The site addressed here, on the flagellar secretion chaperone FliS from Gammaproteobacteria, mixes two kinds of chemistry. Leucine, valine and isoleucine side chains lie along its helices and an adjoining loop, with acidic and basic residues close by. A binder must cover the nonpolar surface without burying those charges unpaired.

Target sequence: MSTSVIVNTHTETTTHHNPETITPYQVITLLLDGALERIDQAINHLSDGDIDEAAILVQKAVGIVGGLRESLNLSEGGEIADNLDALYEYIMSRLESISDDEPLIILAEVKNLLQEVYNGWDGISTSIK

Starting design, a 93-residue minibinder: SMSFSLEEIKSGLREIRRLLREGKIEEAIKIYRKYDDGNGLLIIALASYIDDVDPELQLKFLKKLLEEGGLSEKEKKKIREFIEELEEEIKRR

Backbone model:
Amino acid sequence: MSTSVIVNTHTETTTHHNPETITPYQVITLLLDGALERIDQAINHLSDGDIDEAAILVQKAVGIVGGLRESLNLSEGGEIADNLDALYEYIMSRLESISDDEPLIILAEVKNLLQEVYNGWDGISTSIK
Amino acid sequence: SMSFSLEEIKSGLREIRRLLREGKIEEAIKIYRKYDDGNGLLIIALASYIDDVDPELQLKFLKKLLEEGGLSEKEKKKIREFIEELEEEIKRR
Repeated sequence: MSTSVIVNTHTETTTHHNPETITPYQVITLLLDGALERIDQAINHLSDGDIDEAAILVQKAVGIVGGLRESLNLSEGGEIADNLDALYEYIMSRLESISDDEPLIILAEVKNLLQEVYNGWDGISTSIK
Repeated sequence: SMSFSLEEIKSGLREIRRLLREGKIEEAIKIYRKYDDGNGLLIIALASYIDDVDPELQLKFLKKLLEEGGLSEKEKKKIREFIEELEEEIKRR
């Protein structure tokens, strides 16, 4: 049991870390980086006319975003987690319907959304206010 | 160490990828075991790191991992899902 200065802080006496080999935060960071990489690769393949390779990469990106959703389920919930889950669901839906619309437009949209999540997530990890 | 840094986890996942590319399945399993906490998070992260490895090597690794035991039901479920996806991918080739 981790013990804090309980006499001095009435609201933080139970904050102890339950150590795990890997945390949801760490998984989210790894998965965001991997998803962005697959999206960039798919964009490059589409630009080169490699439609089949791009389709494979899009499906891998869908799987990675699914992993992002699973990581939220393994963390404590809350409004931020609900908002992220809704965004991930939107992203998966856009990617899964990519053949129904302009694929490069959809990939650019998804890239921008995932980049914003990554930037916000990385900022949290490097600074605490 | 119960709490790994992000860089330690990345290094471990990259090492698993390197070992799998070299066909060193048992060594890759040792690295997986070092970080495994039984809740299924590691296998999700690993899938992202090894998805460009030869599907046959990925499959060999996952099947061997299941055979050796010591996995939680969450891990087994996820590993079986990845195995199914890989087998479908191989059949499409």

All structures and outcomes below come from computation, not from measured affinities. Each round makes substitutions in the binder and compares the variant with the working design, the best one up to that point.

## Round 1

I9→V shortens a residue in the binder's first helix that packs against target I22 and Q26. The predicted call is no effect on binding, and the working design keeps I9. Valine holds target I22 and trades Q26 for L30, while binder L42 and Y49 lose their packing contacts. One methylene less appears tolerable here.

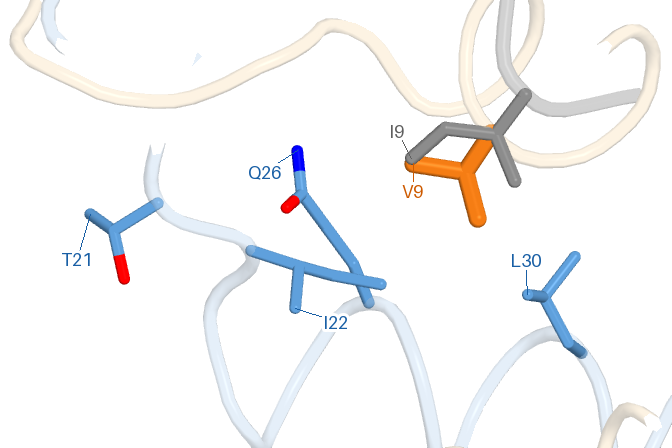
I9→V near target T21, I22, Q26 and L30, with the old side chain gray, the new one orange and target residues blue. These views use one predicted model apiece and draw its polar contacts as dashes; the text goes by what most predictions agree on, which may be fewer bonds.

## Round 2

L6→R replaces a first-helix leucine resting on target Q26, T29 and L30, and D37→E lengthens a loop residue lying against target T21. Checked in silico, the pair looks like a downgrade and is dropped. R6 loses target T29 but gains a hydrogen bond to Y118 and a salt bridge to D122, while E37 only grazes target T23. The new polar bonds may not repay the lost packing, though either substitution could be responsible.

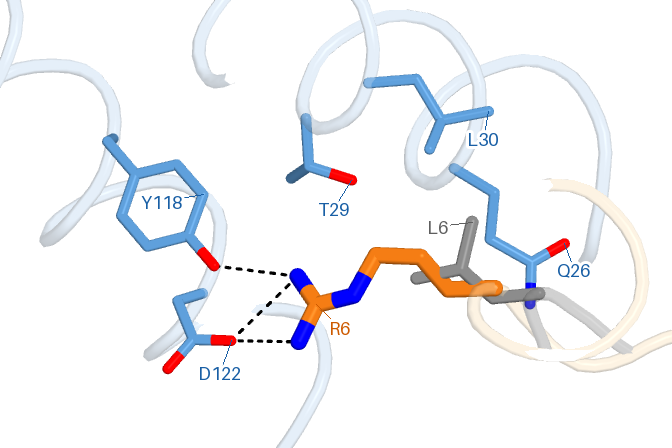
L6→R with target Q26, T29, L30, Y118 and D122.

## Round 3

D37→E, at the contact with target T21, is combined with D51→V. Binder D51, also in a loop, forms a salt bridge with target R38 and packs on K60. The variant probably binds far worse, by prediction, and is discarded. No reliable pose emerges. Valine cannot pair with a positive charge, a plausible cost, but its effect is not separated from that of E37.

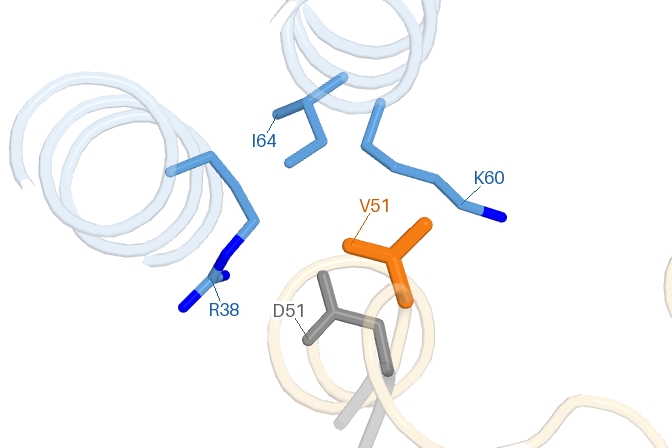
D51→V with target R38, K60 and I64.

## Round 4

L41→I alters a third-helix residue that sits against target P24, V27 and L74. Predicted binding deteriorates, so leucine stays. Isoleucine retains target P24 and V27 but no longer reaches L74. Since the two residues are isomers, shape is the likely cause: branching next to the backbone seems to fit this pose less well.

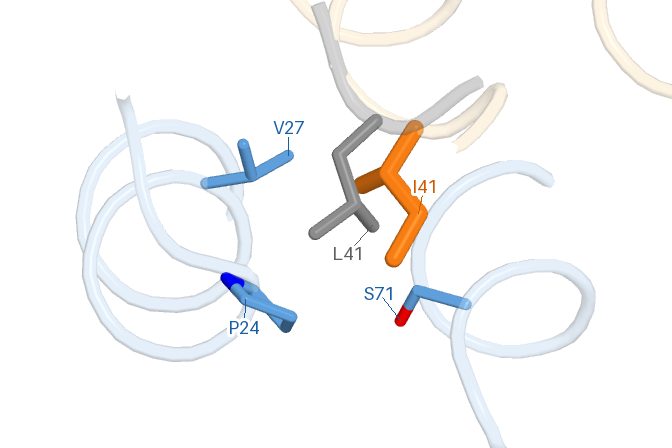
L41→I with target P24, V27 and S71, the old binder overlaid on the new pose.

## Round 5

K34→E reverses a second-helix charge with no steady target contact. In the third helix, L41→S shrinks the residue on target P24, V27 and L74, and Y49→R replaces a ring that packs on target L30. The computed call is far worse, and none is kept. The complex cannot be modelled with confidence. Stripping two nonpolar contacts at once could explain this, although the charge reversal may also contribute.

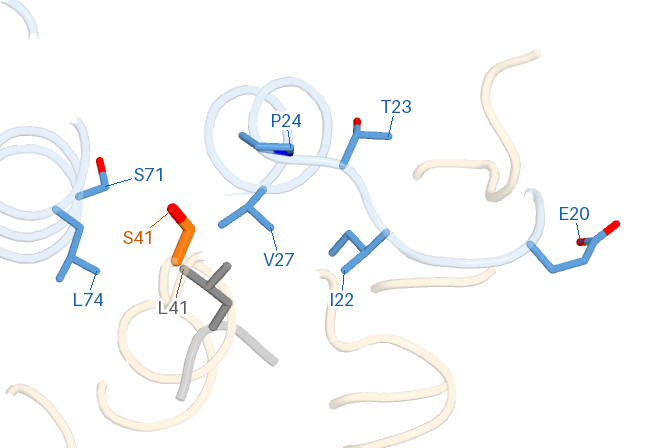
L41→S with target residues including P24, V27, S71 and L74.

## Round 6

L42→F enlarges a third-helix residue touching target I22, and D51→E extends the acid that meets target R38 and K60. The prediction is unchanged binding, so the working design stands. Both new residues keep their predecessors' contacts, including the salt bridge, while binder I44 loses target E70 and binder Y49 loses target L30. Conserving the chemistry at each position probably accounts for the tolerance.

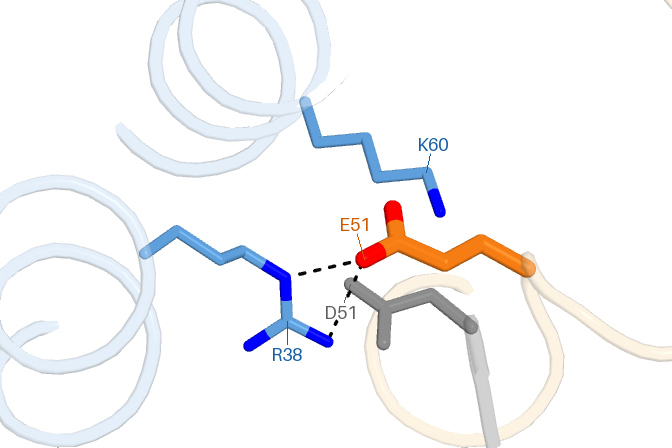
D51→E with target R38 and K60.

## Round 7

K10→V replaces a first-helix lysine that packs on target L30, and L41→S again shortens the residue on target P24, V27 and L74. In silico this looks like a large downgrade, and it is set aside. No dependable pose results. Both variants containing S41 have fared this way, suggesting that serine is too small for the position, though it has not been tested alone.

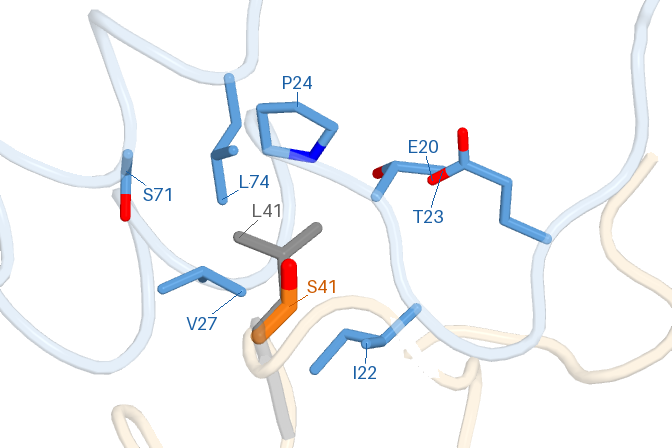
L41→S overlaid on the earlier design's pose, with target residues including P24, V27 and L74.

## Round 8

I44→V trims a third-helix residue that packs on target L31, G67 and E70. The variant is predicted to bind less well, and I44 remains. Valine only brushes target L31 and S71. A glycine leaves a hollow on a helix surface, and isoleucine's extra carbon is probably needed to reach into the one at target G67.

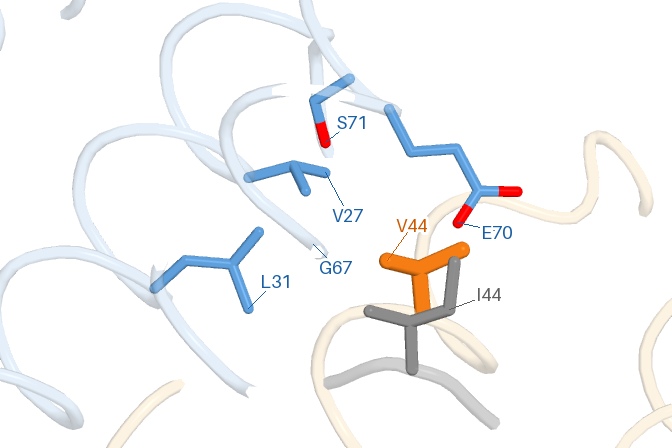
I44→V with target V27, L31, G67, E70 and S71.

## Round 9

L41→Q puts an amide where leucine contacts target P24, V27 and L74. Modelled binding remains comparable, and the working design retains leucine. Glutamine preserves all three contacts, adds packing on target S71, and hydrogen-bonds to that serine's side chain and backbone. With rounds 4, 5 and 7, this suggests that reach matters here, and that a polar tip is acceptable when it finds a partner.

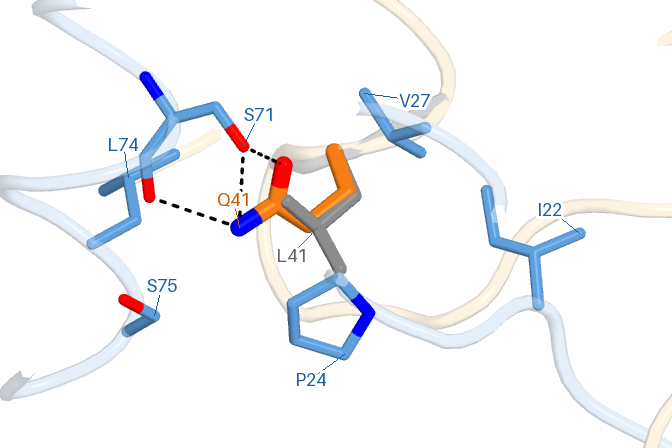
L41→Q with target residues including P24, V27, S71 and L74, the old binder overlaid on the new pose.

## Round 10

I9→M changes the residue on target I22 and Q26. Y35→F, in the second helix, and K74→R, in the fifth, alter residues that graze target T21 and L74, respectively. The computed call is worse, and all three are dropped. M9 keeps the same partners, F35 skims target I22, and R74 still grazes target L74. Binder K10 and Y49 gain contacts with target D33, and binder A45 with target L30, while binder I44 loses target G67. That loss echoes round 8, but the contacts identify no single cause.

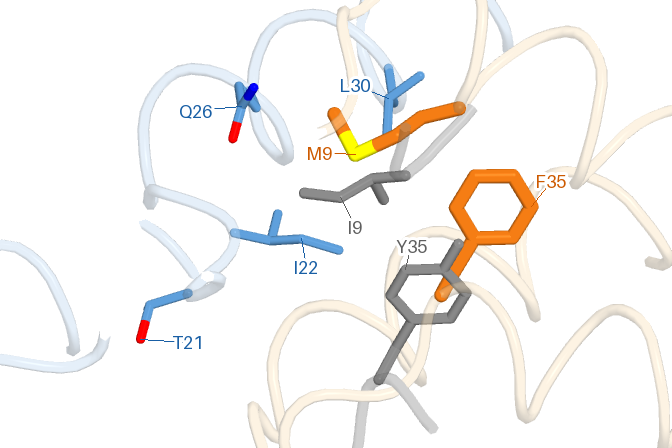
I9→M and Y35→F with target T21, I22, Q26 and L30.

## Round 11

Y35→M replaces the ring skimming target T21, L42→V shortens the residue on target I22, and D51→W replaces the acid beside target R38 and K60. Binding is predicted to fall sharply, so the working design is unchanged. The variant has no trustworthy pose. As in round 3, removing the acid at position 51 accompanies a large loss, which hints that the charge matters without isolating it.

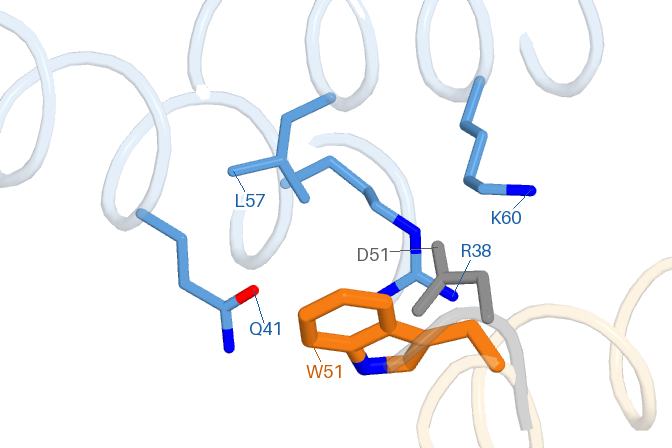
D51→W with target R38, Q41, L57 and K60.

## Round 12

F4→Y adds a hydroxyl to a loop residue that packs on target T21 and hydrogen-bonds through its backbone to target Q26. K10→L replaces the lysine on target L30. Computationally the pair looks like a downgrade, and it is not kept. The pose is too uncertain to read, so contacts cannot show which substitution is responsible.

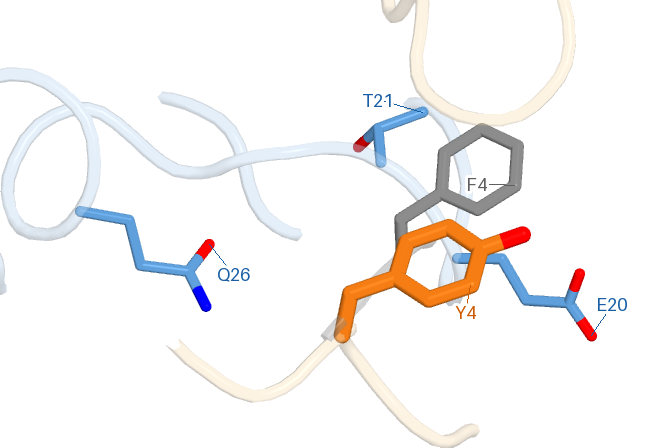
F4→Y with target E20, T21 and Q26.

## Round 13

L42→F, at the contact with target I22, is paired with F82→Y, in the fifth helix and without steady target contact. The variant probably binds better, according to the model, and becomes the working design. F42 still packs on target I22, and Y82 gains no stable partner, so the contacts do not explain the improvement. The ring may cover I22 more fully, but F42 brought no net gain alongside E51 in round 6.

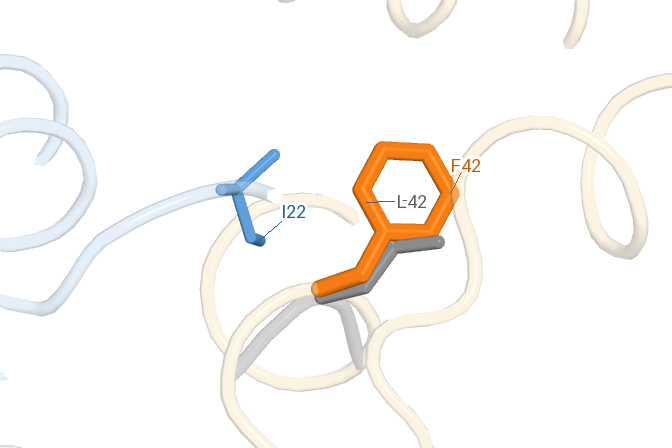
L42→F with target I22, the old binder overlaid on the new pose.

## Round 14

F4→Y is tested alone. Phenylalanine now packs on target E20 and T21, with its backbone bonded to target Q26. Predicted binding stays comparable, and F4 is retained. Tyrosine reproduces these contacts, though binder L41 loses a contact with target I22. The hydroxyl seems inconsequential, which points toward K10→L in round 12, with the caveat that the working design has since changed.

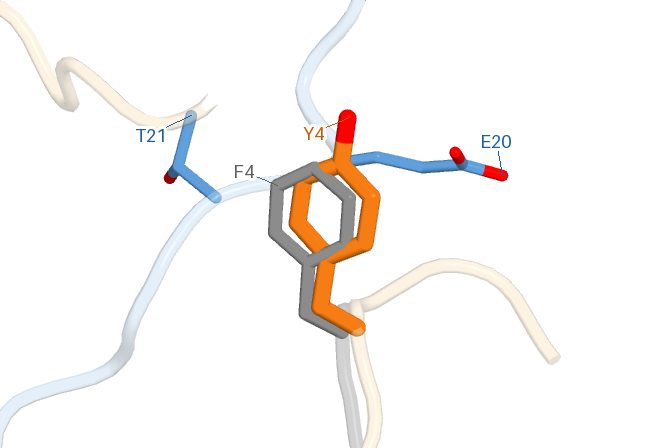
F4→Y with target E20 and T21, the old binder overlaid on the new pose.

## Round 15

S48→N alters a third-helix residue that packs on target I64 and bonds through its backbone to target R38. In the fifth helix, K78→R changes the salt-bridge partner of target E70, and E85→I replaces an acid with no steady contact. The computed call is better, and all three enter the working design.

N48 adds a side-chain hydrogen bond to target R38. R78 keeps the salt bridge and bonds to the backbone of target G66, while I85 packs on target Q59 and K60. The pose shifts: binder M2 forms a backbone bond with target T21, and binder F4 and Y35 gain target I22. Binder L6 loses target Q26, and binder L41 loses target I22 and L74. Each substitution adds a plausible interaction, so the credit cannot be divided.

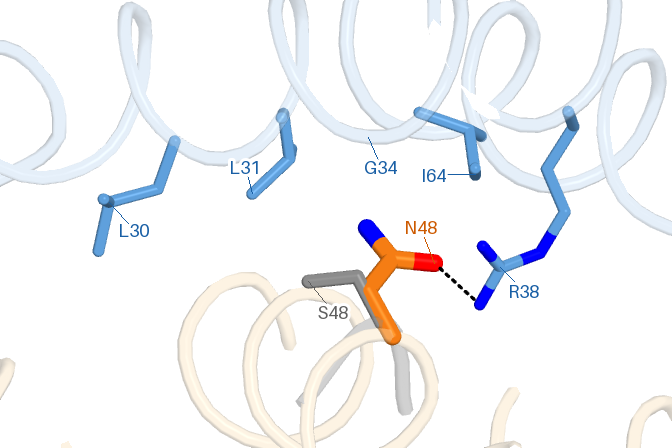
S48→N with target L30, L31, G34, R38 and I64, the old binder overlaid on the new pose.

## Round 16

F4→Y returns, with phenylalanine now lying along target E20, T21 and I22 and making backbone bonds to T21 and Q26. E84→K reverses a fifth-helix charge that has no steady partner. The prediction is no change in binding, and neither is adopted. Y4 keeps every contact and K84 makes no lasting one. A close approach between the like charges of binder E8 and target E20 disappears without evident benefit.

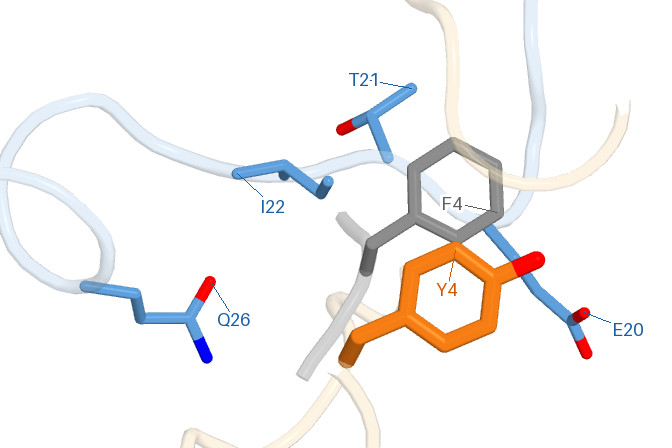
F4→Y with target E20, T21, I22 and Q26.

## Round 17

I9→T replaces the residue now packed on target I22, Q26 and V27, and L41→H the one on target P24, V27 and S71. Checked in silico, this looks like a severe downgrade and is discarded. No confident placement is found. Both substitutions bring polar groups toward target V27, perhaps without hydrogen-bond partners, but their effects are confounded.

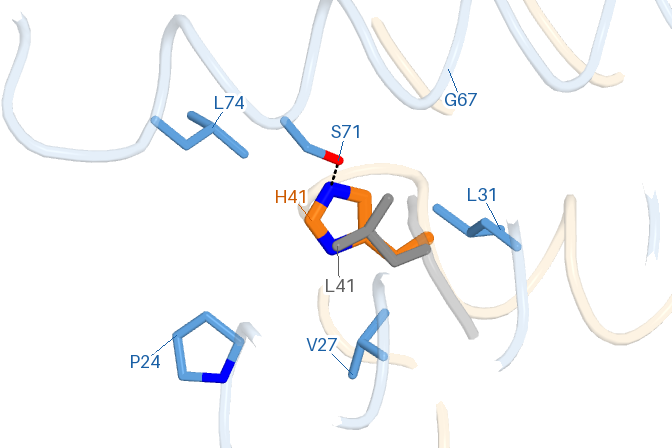
L41→H with target P24, V27, L31, G67, S71 and L74.

## Round 18

L41→Q is revisited at the contact with target P24, V27 and S71, together with R93→L, which replaces the terminal arginine paired with target E53. The variant is expected to bind far worse and is not carried forward. The pose shifts, binder Q41 touches only target V27, and L93 has no steady contact. The bonds from binder M2 and R78 to the target backbone vanish, as does the repulsive approach to target E20. Unlike in round 9, glutamine finds no hydrogen bond to target S71, so its tolerance may depend on the pose. The lost salt bridge could also be responsible.

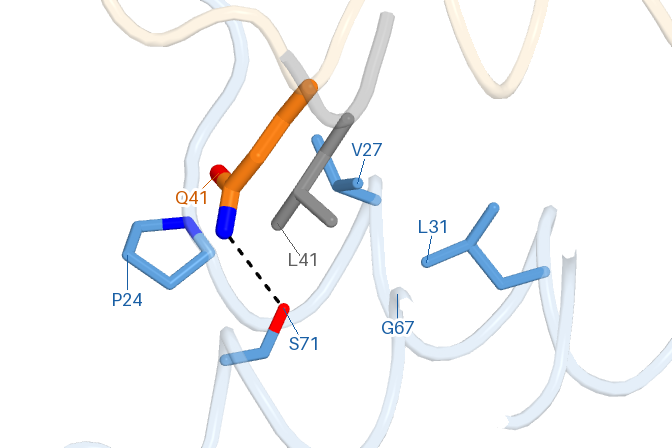
L41→Q with target P24, V27, L31, G67 and S71.

## Round 19

G12→I adds a side chain at a first-helix position with no steady target contact. Predicted binding improves, and the variant becomes the working design. I12 itself only grazes target I22, but binder Y35 and N39 now hydrogen-bond to the backbone of I22, and N39 packs on target P24. Binder M2 and F4 give up their backbone bonds to target T21, and binder E8 no longer crowds target E20. The benefit is probably indirect: isoleucine may steady the helix or reposition the groups that hold the target loop.

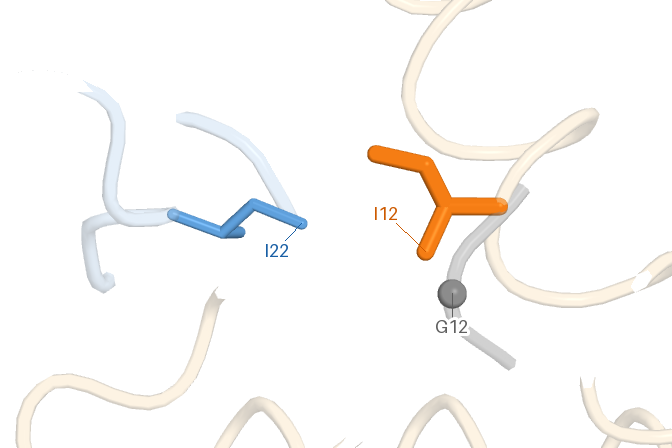
G12→I with target I22.

## The final design

The best design carries G12→I, L42→F, S48→N, K78→R, F82→Y and E85→I. It is predicted to bind far better than the starting design, with a confidently modelled interface.

Final sequence: SMSFSLEEIKSILREIRRLLREGKIEEAIKIYRKYDDGNGLFIIALANYIDDVDPELQLKFLKKLLEEGGLSEKEKKRIREYIEILEEEIKRR

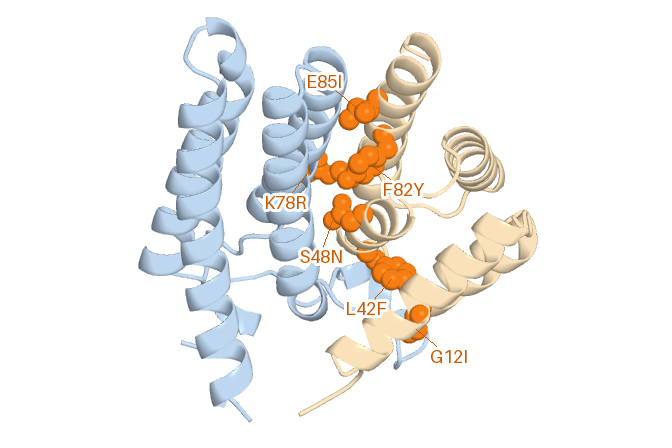
The final complex, with the target pale blue, the binder pale orange and side chains that differ from the start as orange spheres.

The predictions favor a nonpolar center with close shape matching. Binder L41 covers target P24, V27, L31, G67 and S71, and binder I44 covers target L31 and I64. Isoleucine at 41 and valine at 44 each weaken predicted binding on their own, while glutamine at 41 is tolerated only in the model where it bonds to target S71.

Around target I22, the predictions favor hydrophobic side chains at binder positions 4, 9, 12 and 42, with Y35 and N39 bonding to the target backbone. Tyrosine at 4 and valine at 9 are accepted without gain. Binder L6 and K10 cover target L30.

At the rim, the favored design has an acid at binder position 51 for target R38 and K60, asparagine at 48 for target R38, and basic residues at 77 and 78 for target E70. Along the fifth helix, binder I85, E88, E89 and R92 add packing and salt bridges across target D52, I56, Q59 and K60. Removing the acid at 51, replacing K10 with an aliphatic residue, and placing serine or histidine at 41 all look best avoided, although each was tested only alongside other substitutions.